Researcher: The target is a conserved archaeal protein from Sulfolobus acidocaldarius: MTSDLKLLYEGKHICPVCSNNSMWIRQYSYEAPKAGVLLLMVFECESCGYRIRDVKPFEEGKPIKIILKVENEEDLRSILYRSPYANVIIPELGVEALSKEAYQGVITTVEGLLEILLDNMGELCENNGCQDIEKAKKGELPFTLIIEDQSGLSYVESKKASVTQL

The starting design is an 82-residue minibinder: MTVEEIVKEARKELGDYLSEEDYKNLENALKILRKKDPEEFEELMEEIEEALEEIKEENSGESVLDAIGAIAIAIMIAREQQ

Predicted starting complex, target first:
Amino acid sequence: MTSDLKLLYEGKHICPVCSNNSMWIRQYSYEAPKAGVLLLMVFECESCGYRIRDVKPFEEGKPIKIILKVENEEDLRSILYRSPYANVIIPELGVEALSKEAYQGVITTVEGLLEILLDNMGELCENNGCQDIEKAKKGELPFTLIIEDQSGLSYVESKKASVTQL
Amino acid sequence: MTVEEIVKEARKELGDYLSEEDYKNLENALKILRKKDPEEFEELMEEIEEALEEIKEENSGESVLDAIGAIAIAIMIAREQQ
Repeated sequence: MTSDLKLLYEGKHICPVCSNNSMWIRQYSYEAPKAGVLLLMVFECESCGYRIRDVKPFEEGKPIKIILKVENEEDLRSILYRSPYANVIIPELGVEALSKEAYQGVITTVEGLLEILLDNMGELCENNGCQDIEKAKKGELPFTLIIEDQSGLSYVESKKASVTQL
Repeated sequence: MTVEEIVKEARKELGDYLSEEDYKNLENALKILRKKDPEEFEELMEEIEEALEEIKEENSGESVLDAIGAIAIAIMIAREQQ
């Protein structure tokens, strides 16, 4: 049998396309003789049918760092999955959202992630701190999105995203 | 392409990147899906065909990874049908 295929995570999230709480995030490891261990991302919304199926090299238990330079509207629309164990860092905006502060994993767009950050700041916005996030959300301020994830399960659906195992 | 032709092409392009057991699992998975979920079967066949053709065109580590991923996903989906 293929003890090579192992379920790593399964969870239901709010769909970034239809907003129903019906987006299933499923991730598996698959061991291949010469390809090593692979992470299979099988994400699907049972309400609207939106889906992501992808594969990446994977080393179980190794942290990853994902970097995306967000320069335009297409980058802002990129779908990402932030696992519960991921920190989000945006140096240009002075943002550091630790995994404990995130509370839960989420699948959303880059723009949606900025919206979540703004919502969490609420009345704490002073001076230009939140103003820069608002500009970034509108595509008026380029920034570097960094996701550091101890579980290795975070994902950014963009060919511009770089992934480094730490 | 038929299931048999896809598996033959996968063996040709991927060689020992996968074990013989993996190729047998792929064949079995596609036969199960052809019977139980024809729509998913057609989608997965197309995905595997495209990935194998990409290997012929690019001959890159990324194209090999895409093909192995498509195959592994087909095996996983077929198991969920059982």

How does it sit?

Modeller: All structures and binding effects here are computed predictions, not experimental findings. The binder's helix 4 lies across the target's strands, with L65, I68, A72, I73 and M76 against a surface that includes target L5, Y28, Y30, L38, L40, R53 and V55. On helix 3, binder E40 forms salt bridges with target R51 and R53, and binder E43 with R51. Binder loop residues D16 and Y17 meet target K34. Each variant is compared with the template, the best design so far.

Researcher: Is binding enhanced by the variant with G69→D and A72→S, both in helix 4?

Modeller: No, predicted binding is greatly diminished. Binder G69 grazes target V55, and A72 rests on target Y30 and L40. The variant has no reliable placement. Polar groups probably suit this greasy patch poorly, though neither swap is isolated.

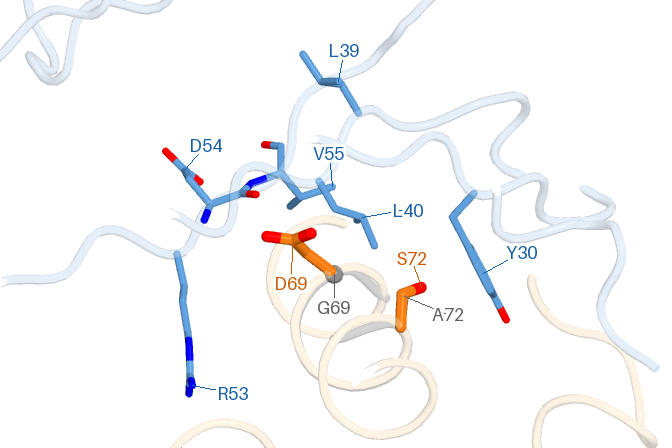
G69→D and A72→S laid onto the template's pose, with old side chains gray, new ones orange, and target residues including Y30, L40 and V55 blue. Throughout, dashed lines are the polar contacts of just the one model drawn; some don't hold up in repeat predictions, and the text doesn't count them.

Researcher: Would dropping E40→L with G69→L from the panel mean missing a better binder?

Modeller: No, drop it; predicted binding declines sharply. Leucine cannot keep binder E40's salt bridges, and it adds bulk at 69. Either could matter, but there is no dependable pose to inspect.

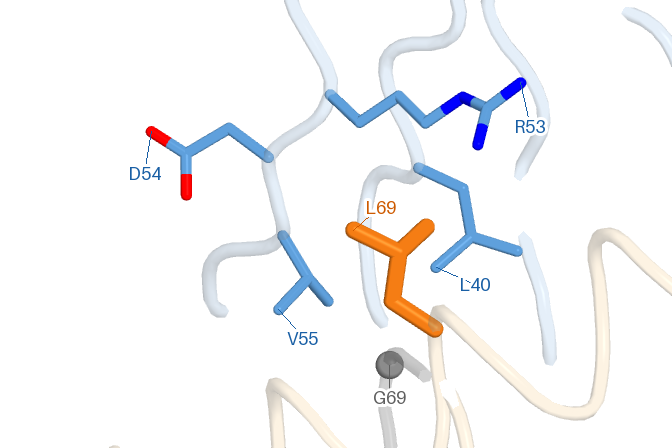
G69→L beside target L40, R53, D54 and V55.

Researcher: Should I expect E40→D with G69→L to boost binding?

Modeller: No, expect a decline. The shorter D40 loses target R51 and R53, which binder E47 picks up. L69 reaches target L40, R53, D54 and V55, but binder A72 loses target Y30 and L40, and binder L65 loses target P57. The leucine may prop the helix away from the strands.

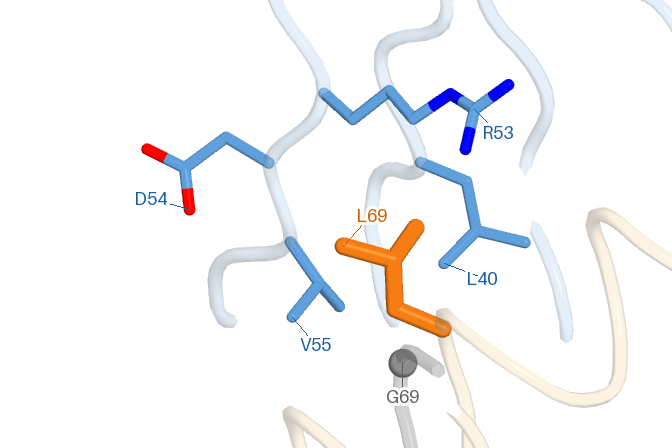
G69→L in the E40→D variant, with target L40, R53, D54 and V55.

Researcher: Is binding enhanced by I77→V in helix 4?

Modeller: No, it is predicted to be essentially unaltered. Both side chains only brush target R53, so the missing carbon seems to matter little. The template keeps I77.

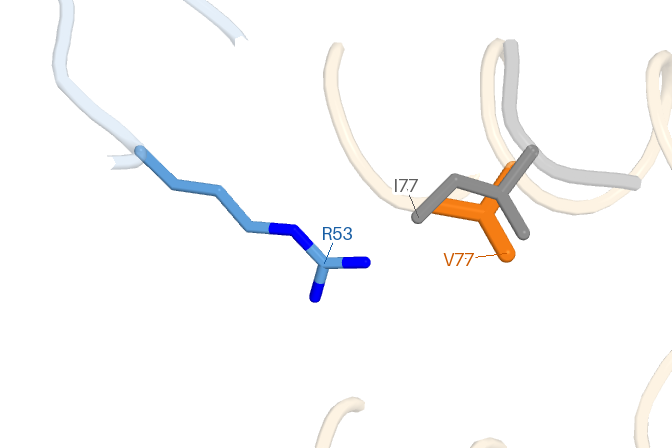
I77→V near target R53.

Researcher: I'm tempted to drop E80→Q, further along that helix. Would I miss a better binder?

Modeller: No, modelled binding is about the same. Glutamine retains glutamate's hydrogen bond to target Y28, suggesting that the charge is dispensable. The template stands.

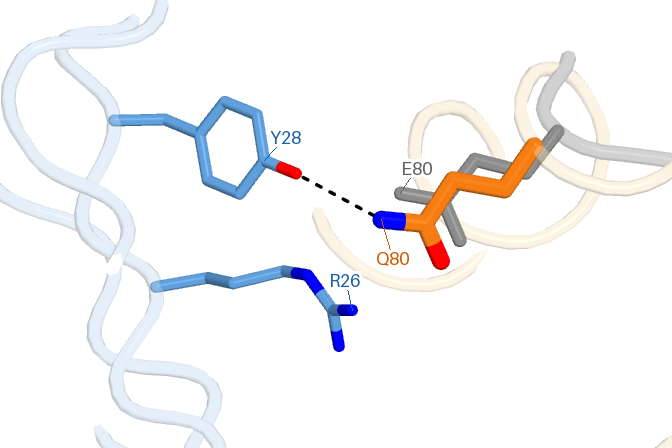
E80→Q with target R26 and Y28.

Researcher: Should I expect a boost from D16→N in the loop?

Modeller: No, expect weaker binding. Asparagine still lies against target K34 but loses the salt bridge. Since the side chains are similar in size, the charge is probably what counts.

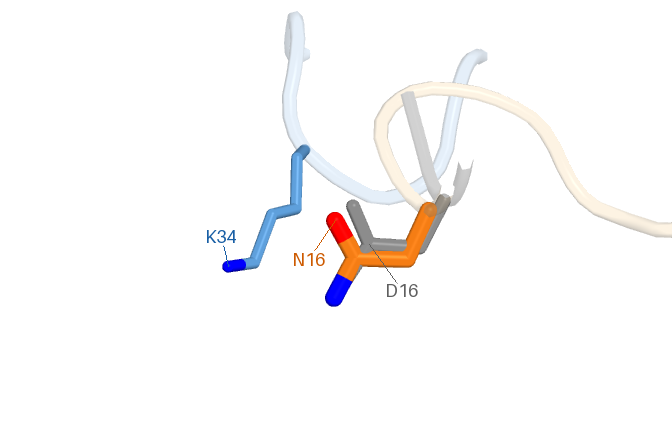
D16→N beside target K34.

Researcher: Is binding enhanced by L44→R in helix 3, together with G69→E?

Modeller: No, computed binding is much diminished. Binder L44 and G69 lightly touch target R53 and V55 respectively, and the variant finds no convincing pose. Arginine near arginine and an acid against a nonpolar surface are both plausible causes.

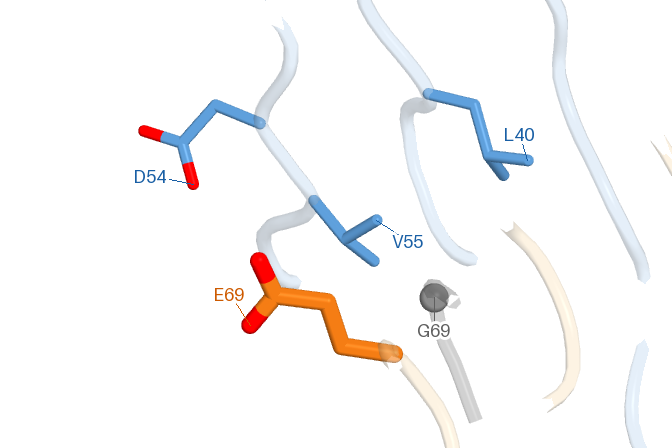
G69→E with target L40, D54 and V55.

Researcher: I'm tempted to drop M76→I in helix 4. Would that mean missing a better binder?

Modeller: Yes, keep it; predicted binding improves, and this becomes the template. Both residues contact target L5 and Y28, but isoleucine trades target V42 for L40. Its branched, less flexible side chain may settle into this hydrophobic patch at a lower cost.

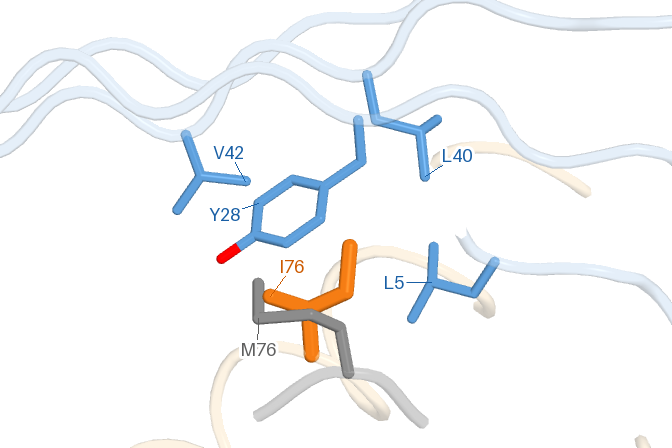
M76→I among target L5, Y28, L40 and V42.

Researcher: Should I expect R79→L with E80→L, near the end of helix 4, to boost binding?

Modeller: Yes, a boost is predicted, and both join the template. Position 79 only skims target L5 before and after. Position 80 exchanges its hydrogen bond to target Y28 for packing against target R26, perhaps along the arginine's hydrocarbon stem. Either swap could supply the gain.

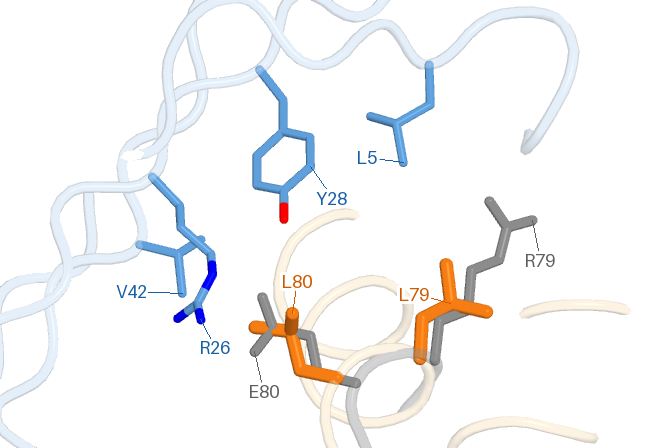
R79→L and E80→L with target L5, R26, Y28 and V42.

Researcher: Is binding enhanced by the E40→K and L65→R variant?

Modeller: Yes, modelled binding is enhanced, and both swaps carry forward. Binder K40 leaves the target's arginines and pairs with target E44. Target R53 gains salt bridges from binder E43 and E47, plus packing from binder L44. R65 keeps target L38 and P57 but loses V55. Elsewhere, binder D22 sheds an unfavorable approach to target D4 and a hydrogen bond to target Y30, while binder A72 loses target L40. Better charge matching may explain the result, but neither swap can take sole credit.

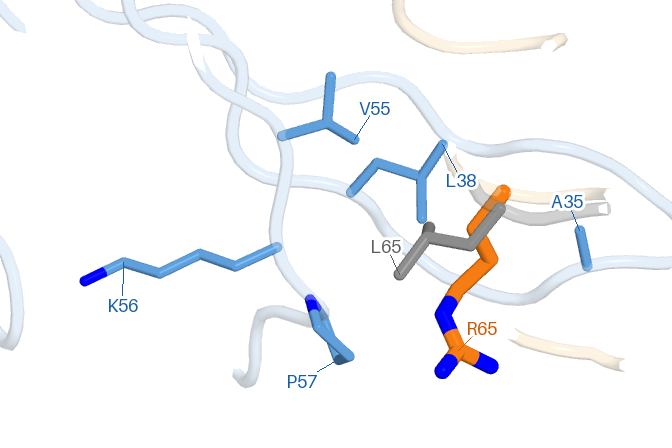
L65→R near target L38, V55 and P57.

Researcher: If I drop I76→M, which restores methionine in this template, would I miss a better binder?

Modeller: No, drop it; predicted binding declines. Methionine adds target V42 to isoleucine's contacts with target L5 and Y28, while binder K40 ends up near the like-charged target R53. Isoleucine is preferred even without touching target L40, so its shape may matter more than that contact.

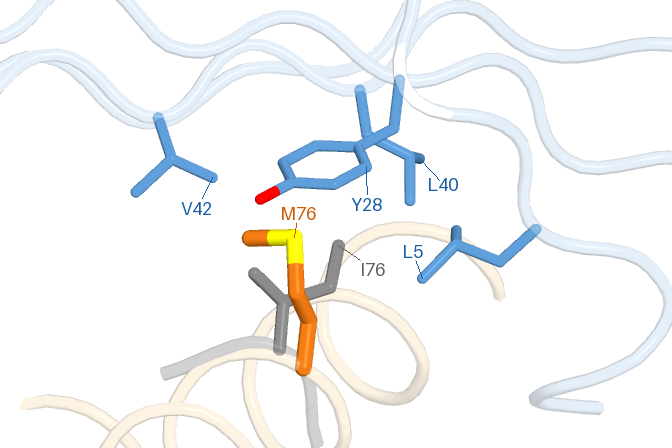
I76→M among target L5, Y28, L40 and V42.

Researcher: Should I expect N25→D in helix 2 to boost binding?

Modeller: No, expect no real change. N25 has no lasting target contact, whereas D25 hydrogen-bonds to the backbone of target M1, and binder I76 gains target V42. A bond to a possibly mobile chain end may be worth little. N25 stays.

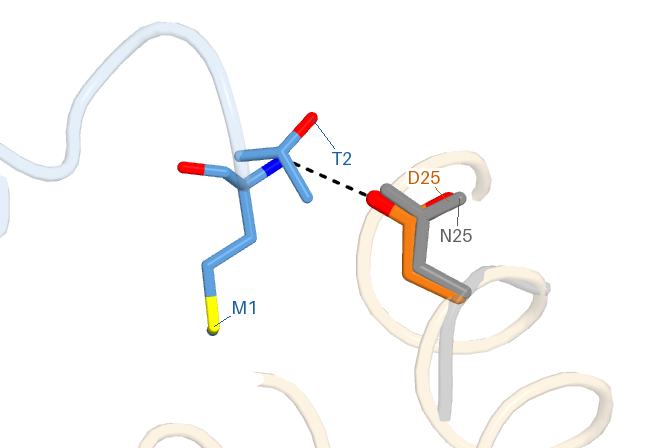
N25→D beside target M1 and T2.

Researcher: Is binding enhanced by D16→W with G69→L?

Modeller: No, it is predicted to fall steeply. Tryptophan touches target K34 without the salt bridge. L69 presses on target D54 and V55, where glycine only grazes target L40 and V55. Binder L44, R65 and I77 lose their respective contacts with target R53, P57 and V42, and binder K40 nears target R51 and R53. Lost charge pairing and crowding may both contribute.

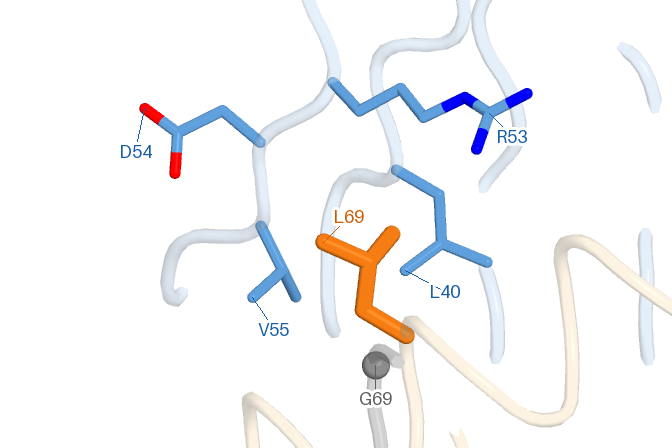
G69→L in the D16→W variant, with target L40, R53, D54 and V55.

Researcher: I'm tempted to drop the loop swap L18→F. Would I miss a better binder?

Modeller: No, computed binding is about the same. The ring rests against target M1 and Y30, which leucine hardly reaches. The contacts don't explain why that brings no gain, and L18 stays.

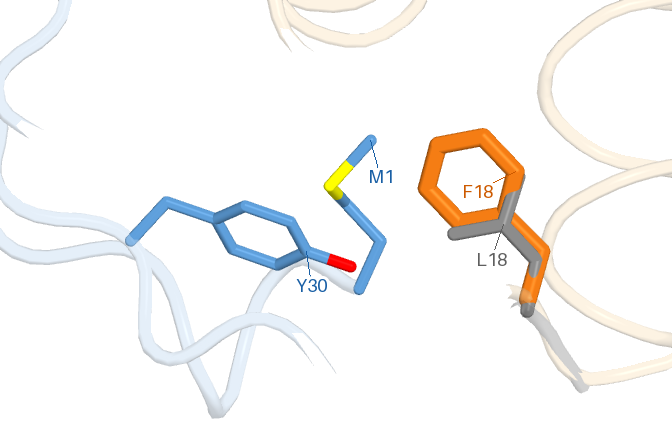
L18→F with target M1 and Y30.

Researcher: Should I expect D16→H with A72→Y to boost binding?

Modeller: No, expect a large decline. Histidine replaces the salt bridge to target K34 with a backbone hydrogen bond. Binder A72 touches target M1 in this template, while tyrosine meets target Y30, A32, A35 and L38. Fitting that ring may shift the binder, though the lost acid could also be responsible.

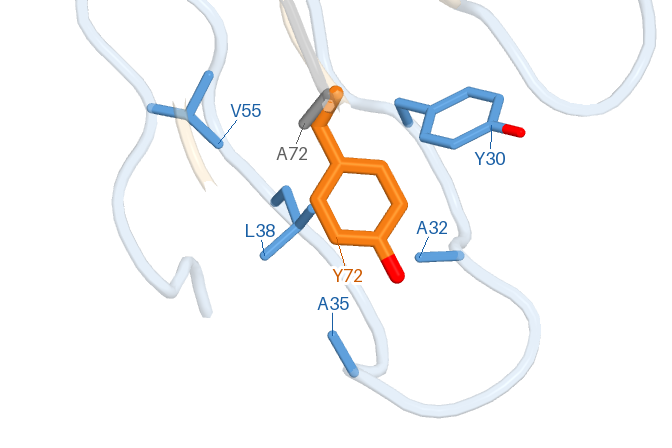
A72→Y with the old binder laid onto the new pose, near target Y30, A32, A35 and L38.

Researcher: Which design comes out best overall?

Modeller: The one carrying E40→K, L65→R, M76→I, R79→L and E80→L. Its interface is confidently modelled, and it is predicted to bind far better than the start: MTVEEIVKEARKELGDYLSEEDYKNLENALKILRKKDPEKFEELMEEIEEALEEIKEENSGESVRDAIGAIAIAIIIALLQQ

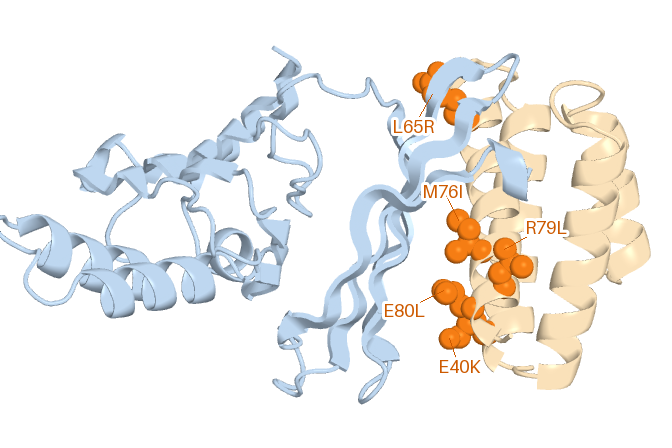
The final complex, with the target pale blue, the binder pale orange, and side chains that differ from the start as orange spheres.

Researcher: What does this target want from a binder?

Modeller: The predictions favor a largely hydrophobic helix face against its strands, built from binder I68, I73, I76 and I77, with isoleucine preferred to methionine at 76. Leucines at 79 and 80 are favored as a pair, as are K40 and R65. Around that face, charges should match: binder D16 with target K34, binder E43 and E47 with target R51 and R53, and binder K40 with target E44.

They argue against removing the acid at binder position 16, and against adding bulk or polarity at G69 and A72. Every variant altering those two small residues fares worse, although each carries a second swap. Extra contacts from binder positions 18 and 25 bring no predicted benefit.